Side-chain recognition in a minibinder for phosphoribosyl-AMP cyclohydrolase

The surface covered on the target, a bacterial phosphoribosyl-AMP cyclohydrolase, consisted of strands bearing valine, methionine and tryptophan, bordered by loops rich in serine, glycine and charged residues. A 74-residue minibinder lay against it with four strands and their connecting loops. All structures here were modeled, and every effect on binding was predicted from them rather than measured.

Target sequence: MTLDPQIAARLKRNADGLVTAVVQERGSKDVLMVAWMDDAALARTLETREATYYSRSRGQQWVKGETSGHTQYVHSVRLDCDGDTVLLTVDQVGGACHTGDHSCFDADVLLHPQD

Starting binder sequence: GFKPFPFDAGDYDVSILYRKGSSPSNALLYNVIKGDDAYVLTREEIVEFLKENKELFEEEFDDDFDELLDELEN

The predicted pose of the binder on its target:
């Protein structure tokens, strides 16, 4: 999938051609994870609303939860003012820690949401 | 903004997310990705993970690995 050129022009990519993706749960705004995206992963995310990232260790894209079922439906994507970070707001299926319960993180704020 | 500090080795994508101007010891999130899933760890857990996989990370990062561990352990 090809990224919209107007979006692509706004990205500040690192030396590997990647931007940071910060992923938060819709509603709670809890930060669920951080990952990397190349242009193609971002394009796929925007077009399908299925959260898609780039794995540096494997050198390929991956769709979150494609095997595990812990999928992330993307409600919105926002770019930070520096252009090097995108914020995904998602509805995540599962994704609690190994126990399958609410997050391994308690409700205490370790990350203050940007309103 | 936020600043990721990536440590990728073997099949693991490891990231430490912290505010610009802060340090990895005050990170907002410690994150290990393997396969199609992500595991968020406490500072103590990421230290343990890095030590358990020391050979992978030392080979990739040399002295930078030791500096990170030292900073995380305080």
């Amino acid at each position: 999938m090809t990224l919209d050129p107007q979006i692509a022009a706004r990205l500040k990519r690192n030396a590997d051609g990647l931007v940071t993706a910060v992923v938060q749960e819709r509603g709670s705004k809890d930060v669920l994870m951080v990952a990397w995206m190349d242009d193609a992963a971002l394009a796929r995310t925007l077009e399908t609303r299925e959260a898609t990232y780039y794995s540096r260790s494997r050198g390929q894209q991956w769709v979150k939860g494609e095997t595990s079922g812990h999928t992330q439906y993307v409600h919105s994507v926002r770019l930070d003012c520096d252009g090097d970070t995108v914020l995904l707001t998602v509805d995540q299926v599962g994704g609690a820690c190994h126990t399958g319960d609410h997050s391994c993180f308690d409700a205490d704020v370790l990350l203050h949401p940007q309103d | 903004g936020f600043k990721p500090f990536p440590f990728d080795a073997g099949d693991y994508d490891v990231s430490i997310l912290y505010r610009k101007g802060s340090s990895p010891s005050n990170a907002l999130l410690y994150n290990v990705i393997k396969g199609d899933d992500a595991y968020v760890l406490t500072r103590e857990e990421i230290v343990e993970f890095l030590k358990e996989n020391k050979e992978l990370f030392e080979e990739e990062f040399d002295d930078d690995f030791d500096e990170l561990l030292d900073e995380l352990e305080n």

Each step mutated the parent sequence, meaning the best binder up to that point.

The first step, G35I, replaced a loop glycine whose backbone hydrogen-bonded to the target's Arg58. The verdict was a large loss of predicted affinity. The variant could not be placed reliably on the target, so its contacts were unknown. The loop may have needed a conformation easy for glycine but difficult for a branched side chain.

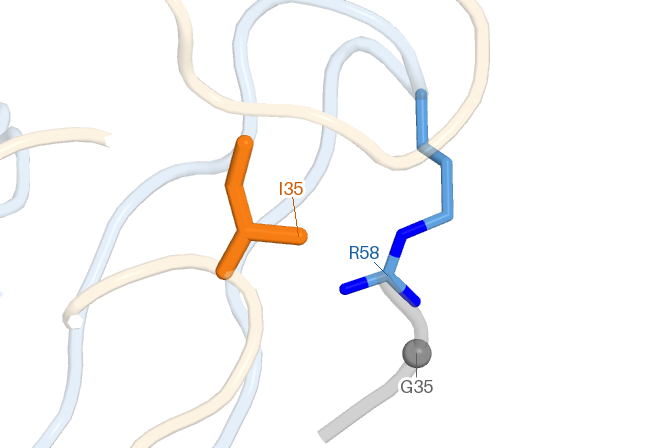
G35I laid onto the parent's pose near target Arg58, with the old residue gray, the new one orange and the target's blue. In every panel, a dashed line is a polar contact in that particular model; some don't hold up in repeat predictions, and the text doesn't count them.

A38V enlarged a residue of the fourth strand that rested against the target's Met33. The mutation improved predicted affinity and was carried forward. Val38 kept that contact, perhaps filling the space more fully. Nearby, the binder's Asp36 gained a salt bridge to target Lys64, although Gly35 lost its hydrogen bond.

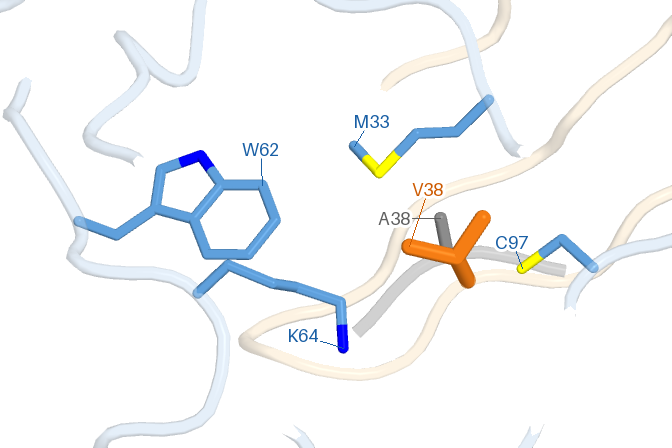
A38V beside target Met33, Trp62, Lys64 and Cys97.

D37E lengthened the adjacent aspartate, which had no consistent partner in this parent. Computed affinity was about maintained, and the parent sequence stood. Glu37 formed a hydrogen bond to target Ser68, but the Asp36 salt bridge and some packing disappeared, possibly canceling the benefit.

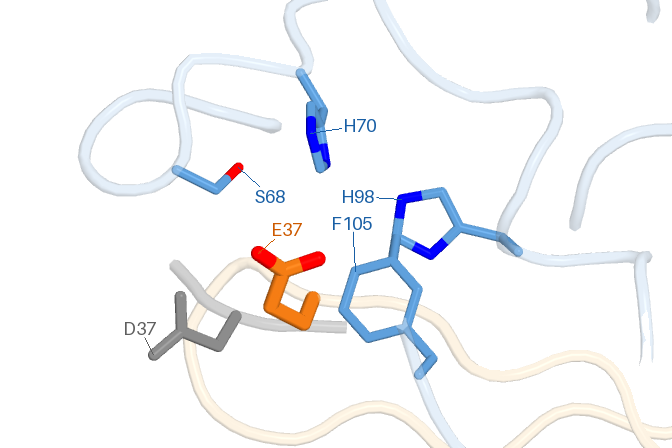
D37E near target Ser68, His70, His98 and Phe105.

P6A and D13A were made together. Pro6, in the first strand, grazed target Arg56, while Asp13, in the second, hydrogen-bonded to the target's Ser55 and Ser57 and the backbone of Arg56 and Ser57. The mutant was classed as strongly affinity-reducing in the prediction. No dependable binding mode emerged. Removal of the aspartate's network seemed the likelier cause, but neither mutation was tested alone.

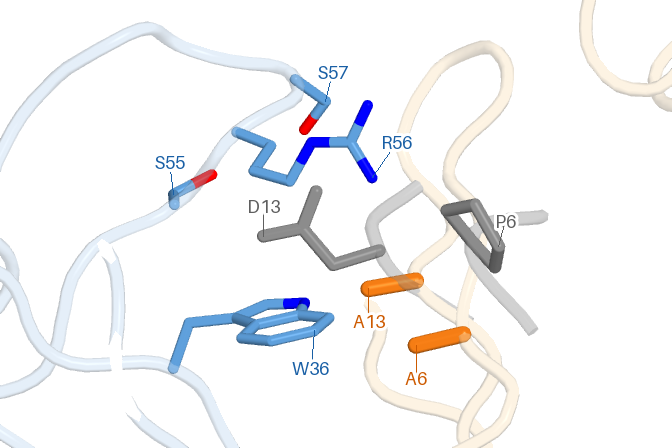
P6A and D13A with target Trp36, Ser55, Arg56 and Ser57.

The V40A variant shortened a fourth-strand valine that lay against target Cys97. It was predicted to be a weaker binder than its parent. Ala40 only brushed the target's Cys97 and Cys104, suggesting that a methyl group buried too little surface.

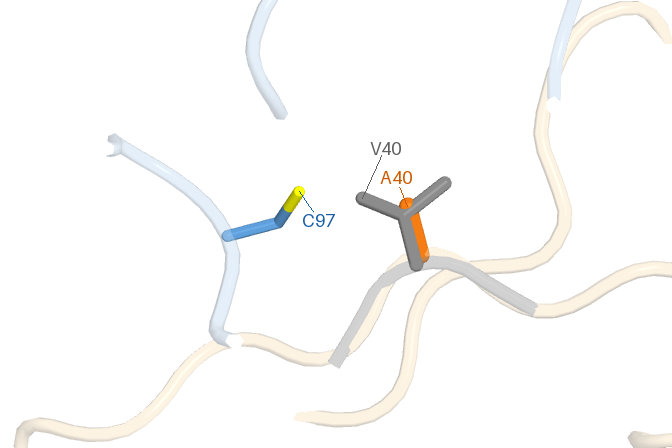
V40A near target Cys97, with the parent binder laid onto the new pose.

L29W and V40M changed that valine along with a third-strand leucine touching target Val31, Met33 and Val34. The variant's modeled affinity appeared far lower than the parent's. Its position on the target was uncertain, and although the larger side chains may have crowded the interface, neither could be singled out.

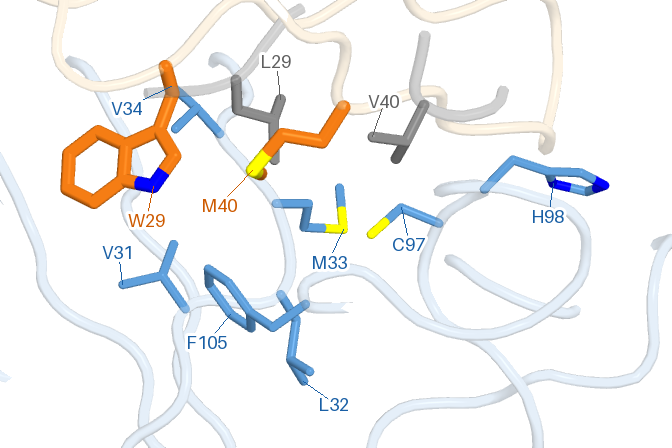
L29W and V40M among target Val31, Met33, Val34 and Cys97.

P4Q replaced a first-strand proline lying against target Trp36. The prediction returned a gain in affinity, and the mutation joined A38V in the parent sequence. Gln4 hydrogen-bonded to the target's Thr20 and Trp36 and the backbone of Ala35, while contacting Val34. Its amide probably supplied polar interactions unavailable to proline, with its methylene groups preserving the packing.

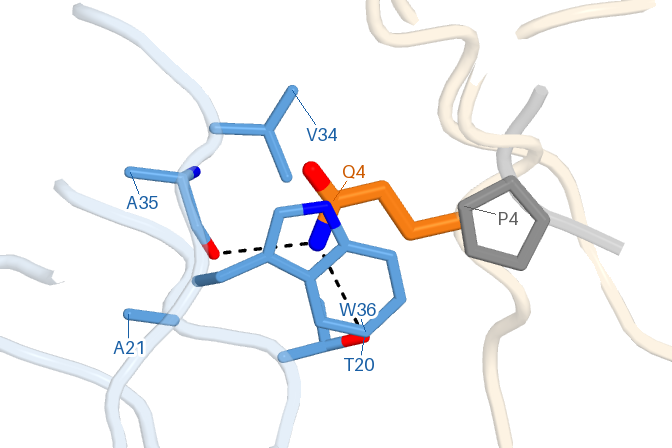
P4Q beside target Thr20, Val34, Ala35 and Trp36.

Y12R and Y39F altered two tyrosines, the first in a loop skimming target Ser57 and the second in the fourth strand against target His98. The pair greatly weakened predicted affinity. Both local contacts survived, but the binder shifted: its Leu17 left target Val22, and its Lys20 lost salt bridges to target Asp82 and Asp84. The shift may explain the cost, though which mutation caused it was unresolved.

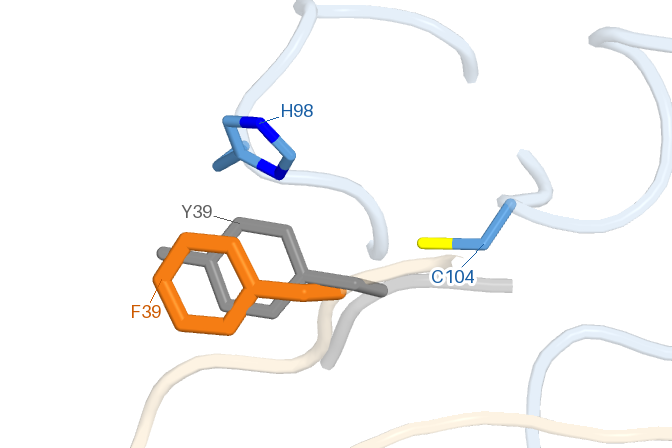
Y39F near target His98 and Cys104.

The next step combined D37E with V38A, lengthening the still unpartnered aspartate and restoring alanine where valine met target Met33. Relative to the parent sequence, computed affinity increased, and both mutations were kept. Glu37 formed a salt bridge with target Lys64 and hydrogen bonds with Ser68 and His70. The binder's Ala38 still touched Met33, and Gly35 regained its hydrogen bond. Since D37E had been neutral beside valine, and valine helpful beside aspartate, the two positions seemed interdependent, although P4Q had also been added in the meantime.

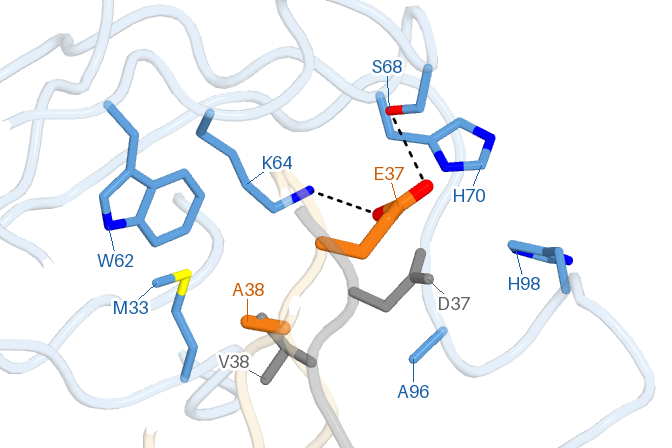
D37E and V38A with target Met33, Lys64, Ser68 and His70.

L29A trimmed a leucine that by then made only glancing contact with target Val31 and Val34. The model classed this mutant as affinity-enhancing, and it became the parent sequence. Ala29 had no persistent contact, but the binder's N-terminus engaged, with backbone hydrogen bonds from Gly1 to target Asp80 and from Phe2 to target Thr85. Removing bulk may have let the binder settle differently.

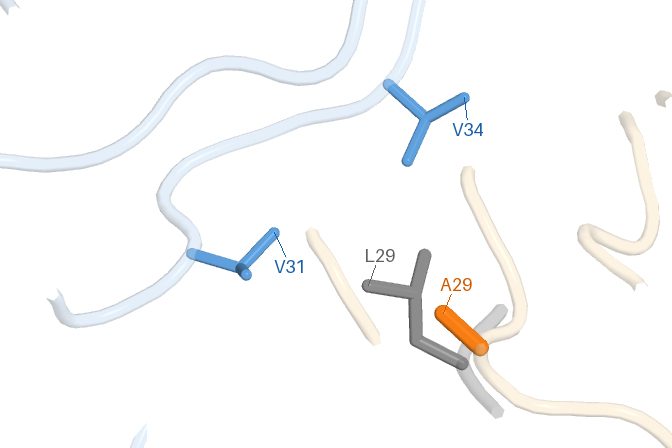
L29A opposite target Val31 and Val34.

A variant carrying K20I and V40A was built from this parent, in which the loop residue Lys20 paired with target Asp84 and Val40 touched target Met33. It was predicted to be much the weaker binder. Ile20 found no stable partner, Ala40 scarcely reached target Leu32, and the new N-terminal contacts vanished. V40A had been unfavorable alone in an earlier parent, and losing the salt bridge plausibly added to the penalty.

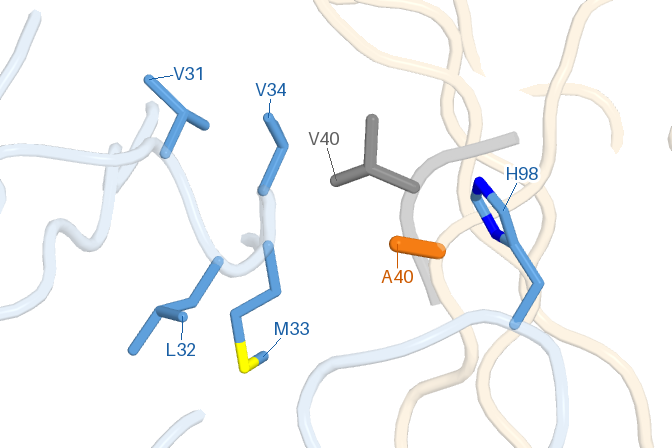
V40A near target Val31, Leu32, Met33 and Val34.

N31F replaced a third-strand asparagine that lay against target Val34 and hydrogen-bonded to its backbone. Compared with the parent's, the variant's predicted affinity was lower. Phe31 touched target Val31, Met33 and Val34, but the hydrogen bond was gone, along with contacts made by the binder's Gly1, Phe2 and Val40. Broader nonpolar contact apparently did not repay these losses.

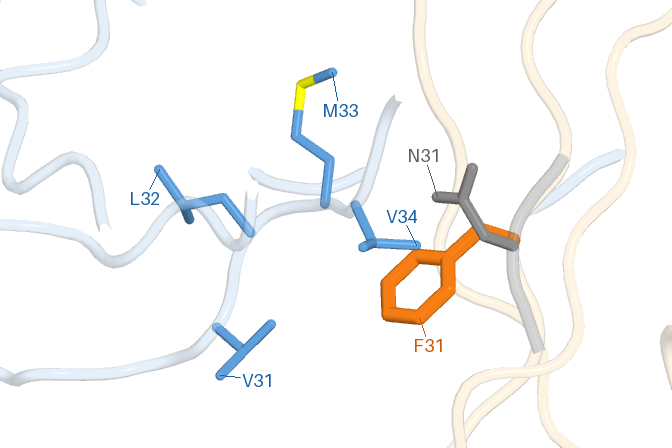
N31F against target Val31, Leu32, Met33 and Val34.

D36P changed a loop aspartate that nestled against target Trp62 and hydrogen-bonded along the target backbone from Gly65 to Ser68, as well as to the Ser68 side chain. The computed verdict was a large loss of affinity, with no trustworthy placement of the binder. Proline has neither a carboxylate nor a backbone NH, so it probably could not sustain that network.

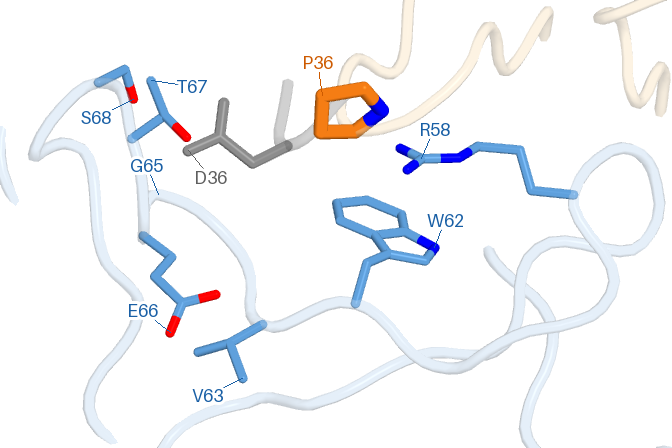
D36P with target Trp62, Gly65, Glu66, Thr67 and Ser68.

E37N substituted a shorter, neutral side chain for the glutamate linking target Lys64, Ser68 and His70. It left predicted affinity about as it was, and the parent sequence was retained. Asn37 merely grazed Ser68, while the binder's Asp36 exchanged some contacts for others. The contacts did not readily explain this tolerance, but the glutamate's salt bridge seemed dispensable.

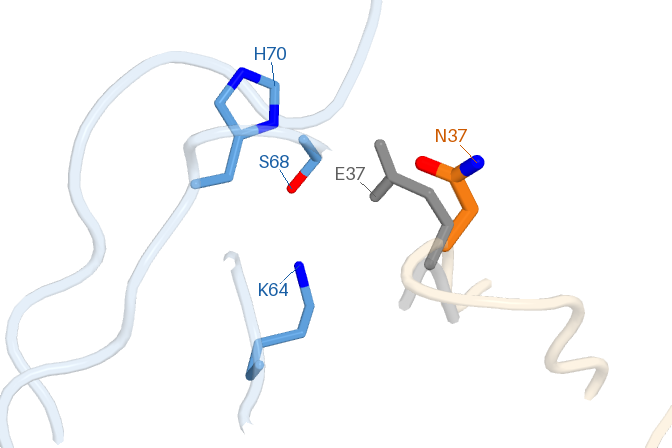
E37N near target Lys64, Ser68 and His70.

K20R and I33L altered the lysine paired with target Asp84 and a third-strand isoleucine resting on target Ala35 and Trp62. With the parent as reference, modeled affinity decreased sharply. Arg20 formed salt bridges to both Asp82 and Asp84 of the target, whereas Leu33 kept Ala35 but lost Trp62. A poorer fit against the tryptophan was a plausible cause, although the two effects were not separated.

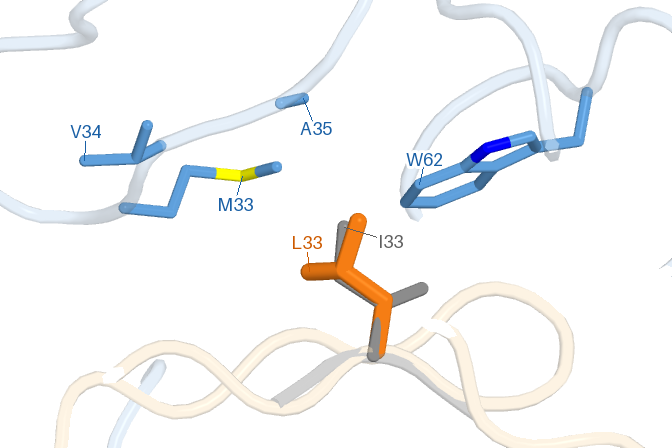
I33L beside target Met33, Val34, Ala35 and Trp62.

Q4V replaced the glutamine that hydrogen-bonded to target Thr20 and the Ala35 backbone. The prediction classed the mutant as strongly affinity-reducing. Val4 preserved the packing against target Thr20, Val34 and Trp36, but both hydrogen bonds were lost, as were contacts at the binder's N-terminus. Together with P4Q, this suggested that the site rewarded the amide beyond packing alone.

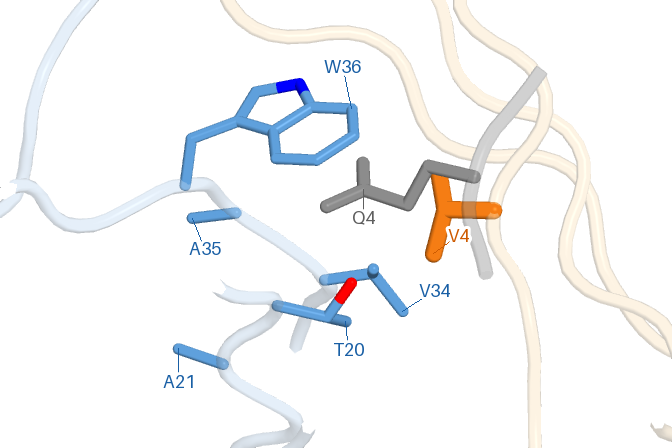
Q4V among target Thr20, Val34, Ala35 and Trp36.

The best design carried P4Q, L29A and D37E, with position 38 returned to alanine. It was predicted to bind far better than the starting sequence, through a confidently modeled interface.

Final binder sequence: GFKQFPFDAGDYDVSILYRKGSSPSNALAYNVIKGDEAYVLTREEIVEFLKENKELFEEEFDDDFDELLDELEN

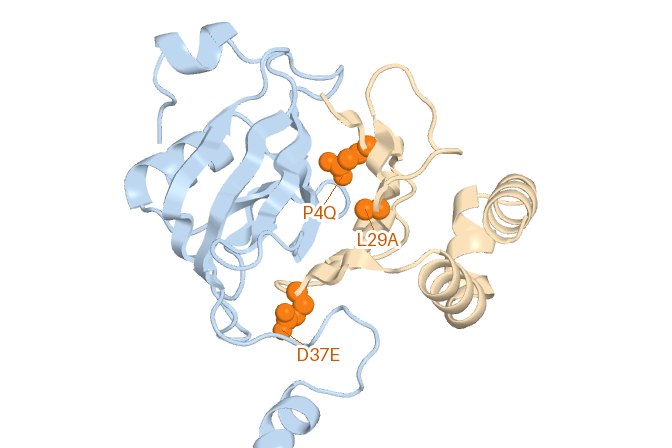
The final complex, with the target pale blue, the binder pale orange and side chains differing from the start as orange spheres.

Overall, the predictions favored polar side chains able to reach the target's backbone: glutamine at binder position 4 and asparagine at 31 against the strands, and aspartate at 36 and probably 13 against the loops. They also favored glycine at 35 and moderate nonpolar packing, with valine at 40 and Leu17 left against target Val22 and Val34. Isoleucine at 33 and lysine at 20 were supported only by paired mutations. With alanine at 38, either glutamate or asparagine served at 37, and position 29 did best when small. The changes to avoid, on these predictions, were isoleucine or proline in the loop at 35 and 36 respectively, added bulk at 29 and 40 together, truncation at 40, the paired replacement of Tyr12 and Tyr39, and the exchange of a hydrogen bond to the target backbone for nonpolar contact alone.